# Editing a minibinder against a Hibiscus DUF4283 protein

The target is a DUF4283 domain-containing protein from Hibiscus.

Target sequence: MSRALIVRLLRRSISYRVLWNHIQSLWQPLGRFQLVDLDNEYFKVKFEKEDDYTKVLIDGPWTIFGSYLTVQPWSREFSTSQLHLAYVVVWVRLPGLPIRYYTKNLFRCIVDVIGKVIKADYNIDVGERDKFVPFAVMVDLNKPLLPCVGIDDFTQRLEYEGLHQI

Starting binder: MILLAEIKGPVSREIIRRIEEKGARVHEEGNVLMIVLDSEDRQTQLSLLNLIVNLRYVEPKLKLEDIDFYHPLSKEGKEFYEEIKRKLQ

Modelled complex:
């Protein structure tokens, strides 16, 4: 339990040896770690040093071969047959949003559909349109990302930044 | 751009140091941590947001509901920002 994580490379299989080599380079741990192959593409990682464990948990998100490496604490309730939540904060853009829809309804629609809105970029000037105003949104990587949301009777496309590097 | 965050719960000094390494200013008051980052770099903002949300994994009593983010242009955000500026003097 102590200093142990569960990891999984999304949408790709990876062998024990390849994962070992990549996470050694990616995390550059100060101490040693043990890697255990589990079922359903899950791996357990146990760190010798608490600082390595903490770094991996909070300094993400991590990627290998352009795919997210999900990281969560190990627990006694963990099962390789269950889908475990893997949240990441990403930028979401609203191309072509009419100015009249830039309201509390927008935030509610986003929260209801994809996750908690954490921050909007109000670096906008010009009053003409906010199609390039991104929102910081916490998304569950295990769920399909929705391509649009309904705002009243209007359908707004969503564009995600930081997730298209596969 | 201004990131404004409030964490209601104890946060270790090591975690506070990591928050400050991202360029944020931090003020502790009682059992509350107040965080301000003024940065134009979207990646720095996103990195800190992810770190703060992920604290729930390394601080055993911290839950996601103990973390609040304030919009800097909202009434609440402006009041929070003025308060933390006074405390960081």
């Amino acid at each position: 339990m102590s200093r142990a994580l569960i990891v999984r490379l999304l949408r790709r299989s990876i062998s024990y040896r390849v994962l070992w080599n990549h996470i050694q380079s990616l995390w550059q741990p100060l101490g040693r770690f043990q890697l255990v192959d589990l079922d359903n593409e899950y791996f357990k990682v146990k760190f010798e040093k608490e600082d390595d464990y903490t770094k991996v948990l909070i300094d993400g998100p991590w990627t290998i071969f352009g795919s997210y490496l999900t990281v969560q604490p190990w627990s006694r309730e963990f099962s390789t047959s269950q889908l475990h939540l893997a949240y990441v904060v990403v930028w979401v853009r609203l191309p072509g949003l009419p100015i009249r829809y830039y309201t509390k309804n927008l935030f509610r629609c986003i929260v209801d559909v994809i996750g908690k809105v954490i921050k909007a970029d109000y670096n906008i000037d010009v009053g003409e349109r906010d199609k390039f105003v991104p929102f910081a949104v916490m998304v569950d990587l295990n769920k399909p990302l929705l391509p649009c949301v309904g705002i009243d009777d209007f359908t707004q496309r969503l564009e995600y930044e930081g997730l298209h590097q596969i | 751009m201004i990131l404004l965050a409030e964490i209601k719960g104890p946060v270790s000094r090591e975690i506070i140091r990591r928050i400050e390494e991202k360029g944020a200013r931090v003020h502790e008051e009682g059992n509350v941590l107040m965080i301000v980052l003024d940065s134009e770099d979207r990646q720095t903002q996103l990195s800190l947001l992810n770190l703060i949300v992920n604290l729930r994994y390394v601080e055993p009593k911290l839950k996601l509901e103990d973390i609040d983010f304030y919009h800097p242009l909202s009434k609440e955000g402006k009041e929070f920002y003025e308060e933390i500026k006074r405390k960081l003097q």

All structures and changes in binding described here are computed predictions, not laboratory measurements.

## Design 1

In the starting binder, the first parent, helix 2 rests L46 on target V89, V90 and W91, and L51 on target I58. What does L46M+L51W do?

Result: The pair is expected to reduce affinity and is dropped. No reliable binding pose emerges. Either leucine may fit its hydrophobic patch better than its replacement does.

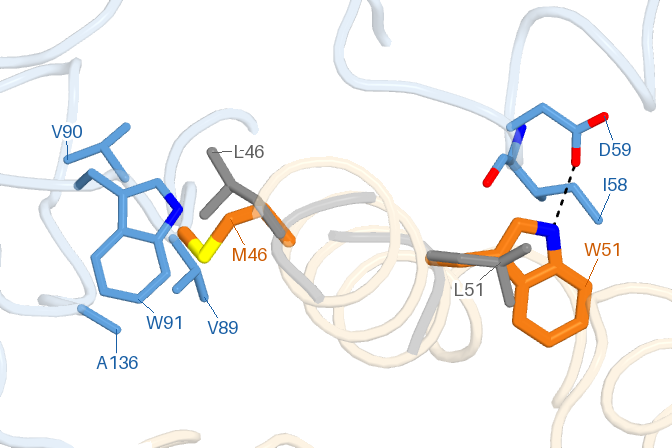
L46M+L51W near target I58, V89, V90 and W91, with old side chains in gray, new ones in orange and target residues in blue. The close-ups each come from a single predicted structure, whose polar contacts are dashed; the text goes by what most predictions agree on, which may be fewer bonds.

## Design 2

Binder L3, in strand 1, grazes target K119, while L46 covers target V89 to W91. How does L3W+L46A fare?

Result: Reduced affinity is expected, so the parent stays. Again the binder cannot be placed with confidence. Alanine probably leaves the hydrophobic patch underfilled, though the tryptophan may also contribute.

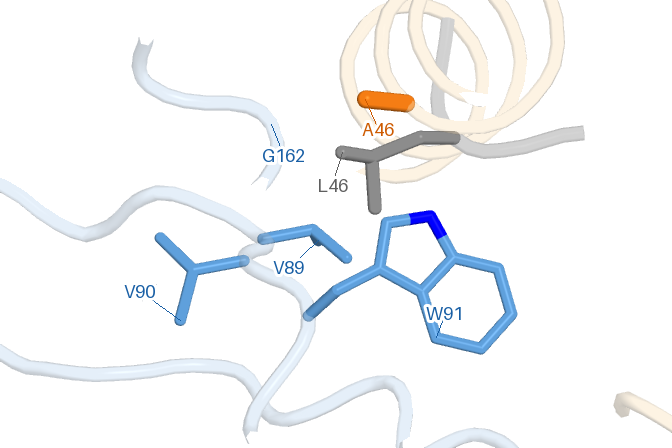
L46A beside target V89, V90 and W91.

## Design 3

Binder L49, in helix 2, lies against target V89 and I118, and loop residue H71 touches target Y122. What follows from L49M+H71E?

Result: These edits are expected to enhance affinity, and the design becomes the parent. M49 keeps the leucine's partners and adds target W91 and A136. E71 meets target K119 as well as Y122, and binder R42 gains a backbone hydrogen bond to target W91. Methionine's reach and an acid near a lysine could both help.

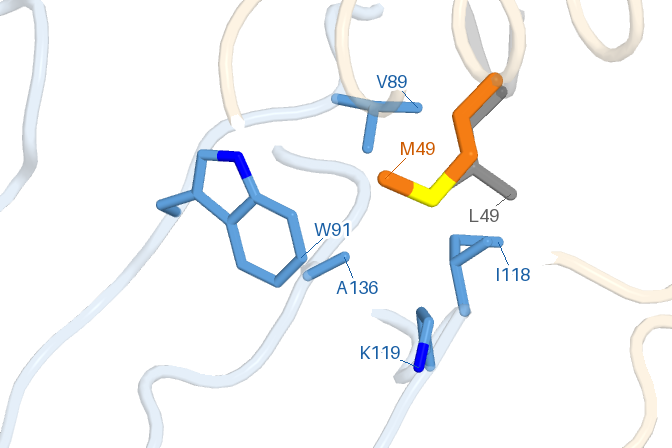
L49M among target V89, W91, I118 and A136.

## Design 4

Binder K22, in helix 1, forms a salt bridge with target D59. In helix 2, L51 touches target I58 and R56 brushes target Y87 and M138. What does K22R+L51R+R56M bring?

Result: Affinity is expected to rise, and all three edits carry forward. R22 keeps the bridge, R51 adds its own to target D59 while still touching I58, and M56 has no lasting partner. Binder R18 gains contacts with target D51 and I58, and binder Q43 a hydrogen bond to target E161. Arginine plausibly suits position 51 because its stem can pack while its tip pairs with the acid.

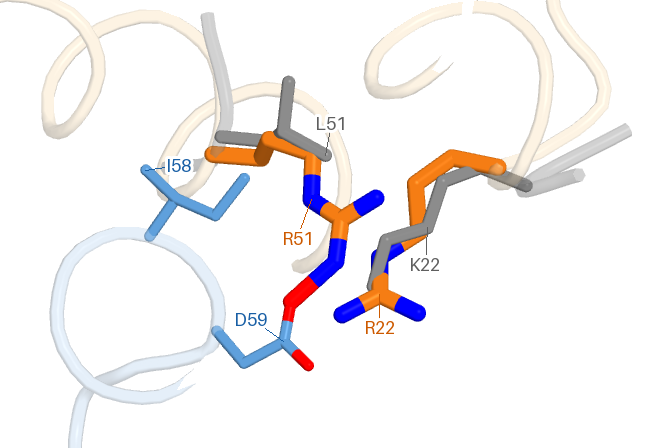
L51R and K22R with target I58 and D59.

## Design 5

On binder helix 2, S47 just reaches target L163, and Y57 sits on target L57 and P73. How does S47R+Y57L compare with the parent?

Result: It is expected to enhance affinity and takes over as parent. R47 lies along target L163, and binder L57 keeps the tyrosine's partners. Binder N54 and E71 gain hydrogen bonds to the backbone of target G60 and A120, respectively, while R22 loses its salt bridge. The helix may be seated better, through either edit or both.

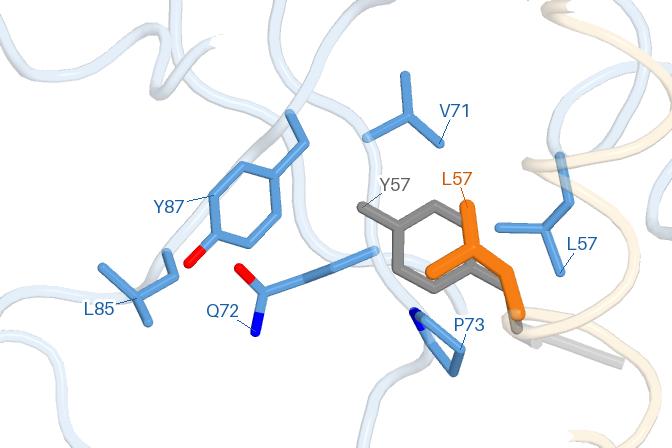
Y57L facing target L57 and P73.

## Design 6

Binder V58, in helix 2, contacts target L57 and I58. E71 now forms a salt bridge with target K119 and bonds to the A120 backbone, close to the like-charged D121. What happens with V58L+E71H?

Result: Expected affinity falls, and the parent stands. L58 keeps the valine's partners, but H71 touches only target I124. Losing the glutamate's polar contacts is the likelier cause.

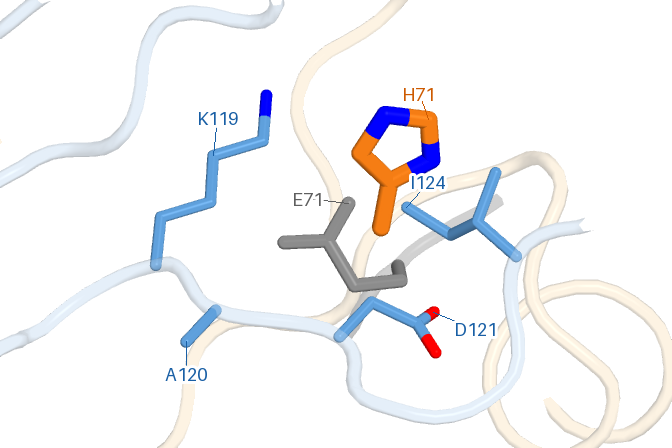
E71H near target K119, A120, D121 and I124.

## Design 7

Binder Q45, in helix 2, skims target W91, and loop residue K63 has no consistent partner. What is the effect of Q45E+K63R?

Result: Affinity is expected to stay about level, so neither edit is kept. E45 leans on target W91 and pairs with K119, but also approaches the acidic D121, and binder E71 loses its backbone hydrogen bond. R63 remains unengaged. Gains and costs may cancel.

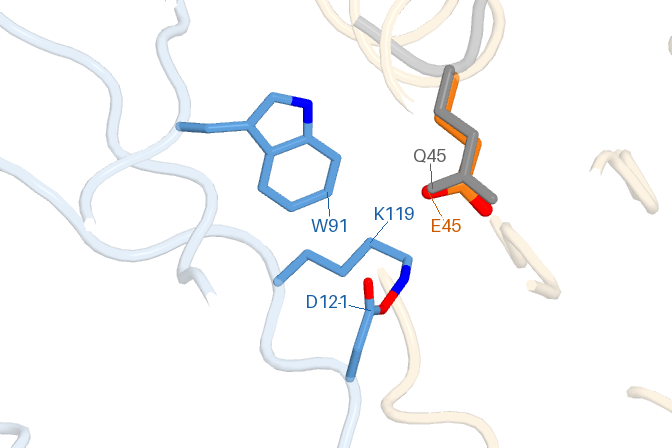
Q45E with target W91, K119 and D121.

## Design 8

Binder N54, in helix 2, touches target I58 and hydrogen-bonds to the backbone of I58 and G60, while Q45 grazes target W91. What comes of Q45Y+N54Q?

Result: The pair is expected to reduce affinity sharply and is discarded. Y45 rests on target W91. Q54 keeps the bond to target G60 but lets go of I58, and binder R18 loses its hold on target D51 and K55. The longer amide may fit this backbone poorly, although the tyrosine could share the blame.

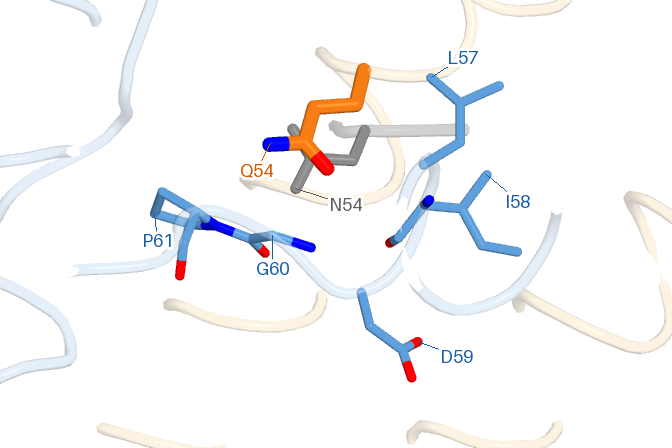
N54Q beside target I58, D59, G60 and P61.

## Design 9

In binder helix 2, R51 lies on target I58 and pairs with D59, while L55 only brushes I58. Where does R51Q+L55V lead?

Result: Little change in affinity is expected, and the parent remains. Q51 still covers target I58 and hydrogen-bonds to D59, and V55 stays marginal. Binder R18 and R22 form salt bridges with target D59, perhaps making up for the missing charge.

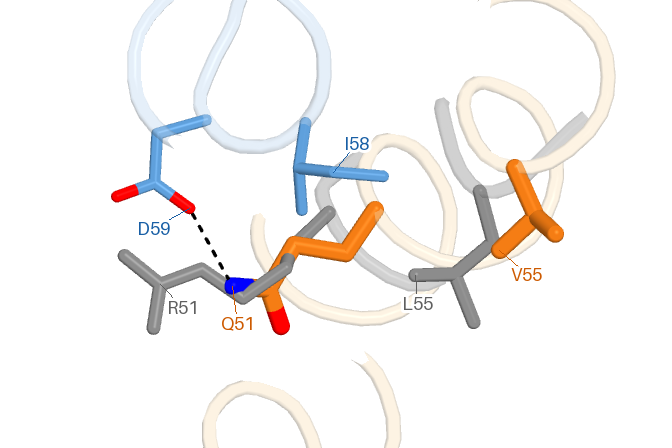
R51Q+L55V next to target I58 and D59.

## Design 10

Binder R22 now has slight contact with target D59, and M49 spans target W91, K119 and A136. How does R22K+M49V turn out?

Result: A reduction in affinity is expected, so the edits are set aside. K22 has no stable partner, V49 reaches only target V89, and binder N54 and E71 lose their bonds to target G60 and A120. Valine is probably too short to replace methionine here.

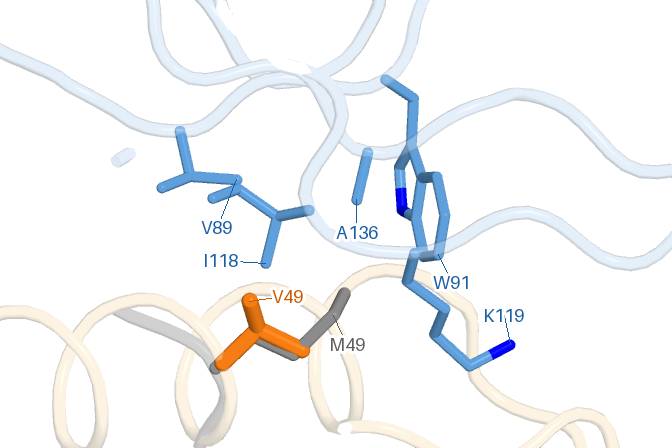
M49V among target V89, W91, K119 and A136.

## Design 11

Binder E14, in helix 1, sits near the like-charged target D51, while M56 in helix 2 and K78 in helix 3 make no regular contact. What does E14K+M56R+K78R do?

Result: It is expected to reduce affinity greatly, and the parent is kept. No dependable pose is found, so contacts cannot explain the loss. Swapping an apparent repulsion for an attraction sounds helpful, but any benefit is hidden in this combination.

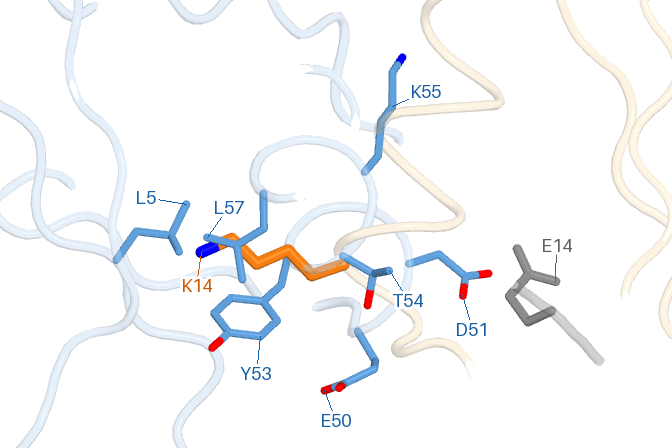
E14K, laid onto the parent's pose, near target E50, D51 and K55.

## Design 12

Binder R51 engages target I58 and D59, and V58 rests on target L57 and I58. What about R51E+V58T?

Result: A large drop in affinity is expected, and neither edit survives. The binder shifts, leaving both new residues without lasting contacts. Target D59 probably repels the glutamate, and threonine brings a hydroxyl to a hydrophobic patch.

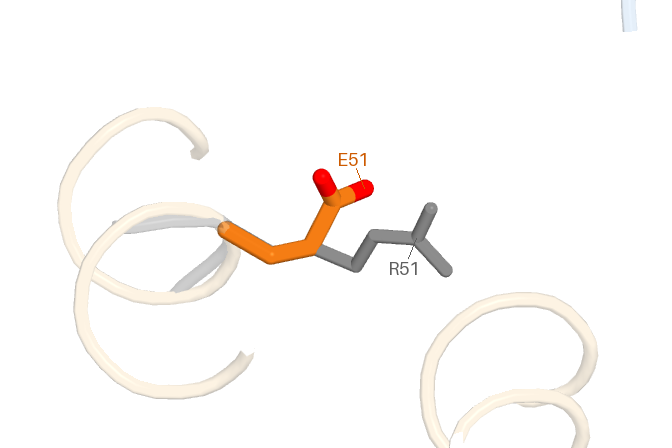
R51E, with the parent laid onto the new pose and no target residue near enough to draw.

## Design 13

Binder L57 sits against target L57 and P73, and E71 holds target K119 and A120. How does L57V+E71L fare?

Result: These edits are expected to reduce affinity steeply, leaving the parent in place. The pose moves. V57 retains the leucine's partners, while L71 settles on target W91. A leucine side chain can form neither a salt bridge nor a hydrogen bond, which may release this edge of the interface.

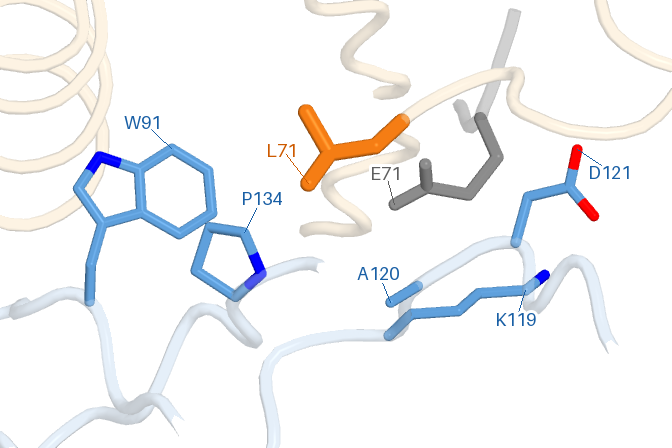
E71L with target W91, K119, A120 and D121.

## Design 14

Binder L55 lightly touches target I58, and binder L57 meets target L57 and P73. What follows from L55E+L57V?

Result: Much lower affinity is expected, and the design is dropped. It yields no trustworthy pose. An acid near target D59 may be unfavorable, and valine may be too small at position 57, but neither edit is tested alone.

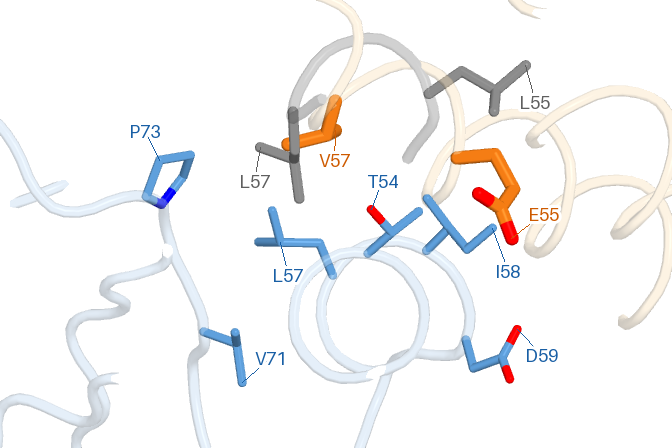
L55E+L57V, laid onto the parent's pose, near target L57, I58, D59 and P73.

## Design 15

Binder Q43, in helix 2, hydrogen-bonds to target E161 and the G162 backbone and touches L163. R22 grazes target D59, and E71 bonds to target K119 and A120. What does R22Y+Q43M+E71Y bring?

Result: The set is expected to reduce affinity and is not adopted. Y22 finds no regular partner, M43 hardly reaches target G162, and Y71 lies on target W91 and A120. New links from binder D68 and S74 to target K119 and D121 apparently fail to offset the polar bonds lost at 43 and 71.

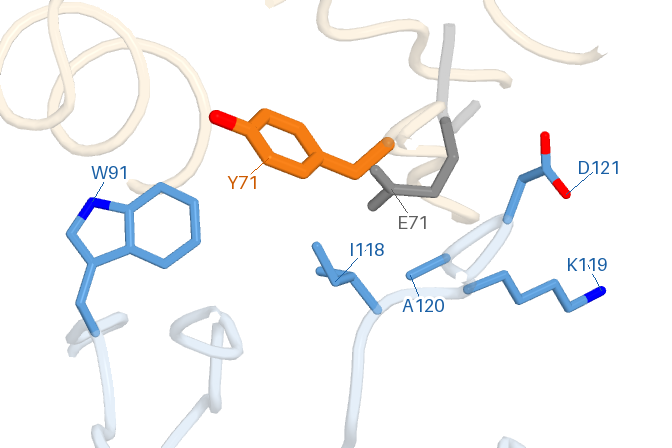
E71Y beside target W91, K119 and A120.

## Design 16

Binder Q43 engages target E161 to L163, and loop residue L64 rests on target K116 and M138. What happens with Q43M+L64K?

Result: Expected affinity falls far below that of the parent, which stays. M43 touches target G162 without the former hydrogen bonds, and K64 keeps only target M138. Both the missing bonds and a positive charge near target K116 could hurt.

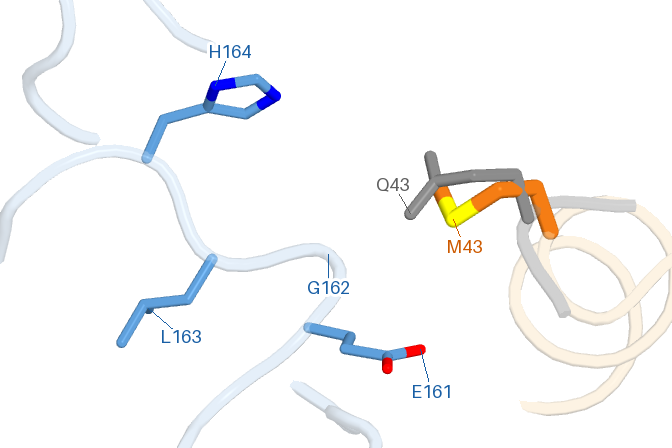
Q43M by target E161, G162 and L163.

## Design 17

Binder Q43 bonds to target E161 and G162, and E71 to target K119 and A120. How does Q43Y+E71M compare?

Result: The pair is expected to reduce affinity markedly and is left behind. Y43 makes no sustained contact, and M71 lies on target W91. Extra packing by binder Q45 and M49 seems a poor substitute for the lost polar bonds.

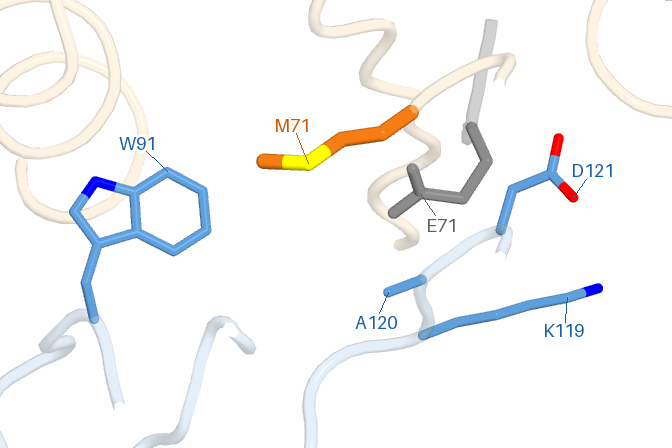
E71M near target W91, K119, A120 and D121.

## Design 18

In binder helix 2, R47 lies along target L163 and V53 against target V89 and M138, while loop residue E71 bonds to target K119 and A120. What is the effect of R47W+V53F+E71W?

Result: Greatly reduced affinity is expected, so the parent holds. W47 loses target L163, F53 adds target I118, and W71 touches target A120 and D121 without the glutamate's bonds. Binder Q43 also loses its bond to target E161. The bulky rings may disturb the fit, though their separate effects are unknown.

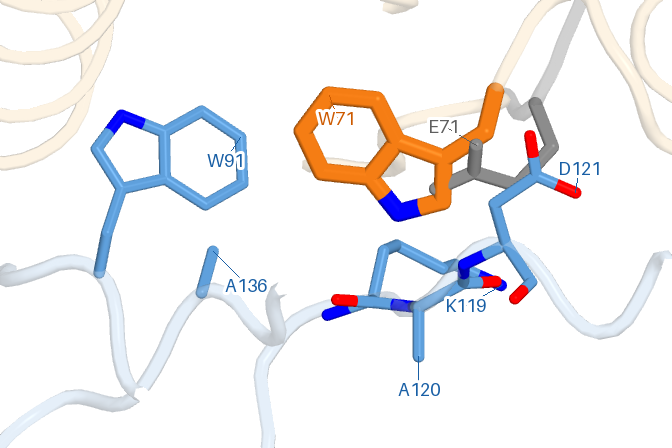
E71W with target W91, K119, A120 and D121.

## Which design comes out best?

Design 5 does, with predicted affinity far above that of the starting binder. It carries K22R+S47R+L49M+L51R+R56M+Y57L+H71E.

Final binder: MILLAEIKGPVSREIIRRIEERGARVHEEGNVLMIVLDSEDRQTQLRLMNRIVNLMLVEPKLKLEDIDFYEPLSKEGKEFYEEIKRKLQ

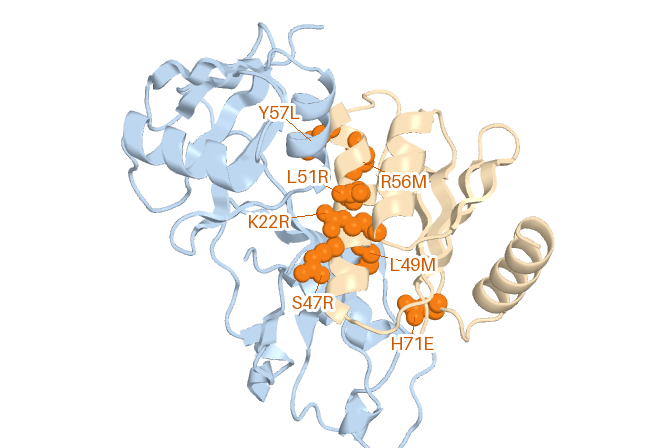
The final complex, with the target in pale blue, the binder in pale orange and side chains that differ from the start as orange spheres.

## What does this target want from a binder?

The predictions favor an interface built on binder helix 2, although edits always come in groups, so each preference is an inference. Aliphatic side chains and methionine suit the hydrophobic surface: L46 on target V89 to W91, the long M49 reaching target W91 and A136, V53 on target V89 and M138, and binder L57 and V58 on the patch formed by target L57, I58 and P73. Binder R47 and L64 add packing on target L163 and M138, respectively.

Around this core, the predictions favor well-placed polar groups. These are the binder amides Q43, N50 and N54, which bond to the target backbone, and glutamate at 71 for target K119 and A120. Position 51 takes arginine or glutamine, either of which can lie on target I58 while bonding to D59.

Designs are predicted to bind less well when they put an acid at binder position 51 or 55, replace L46, Q43 or E71, lengthen N54, or shorten position 49 or 57 to valine. Added aromatic bulk is also best avoided at the positions tried, even where it makes new contacts.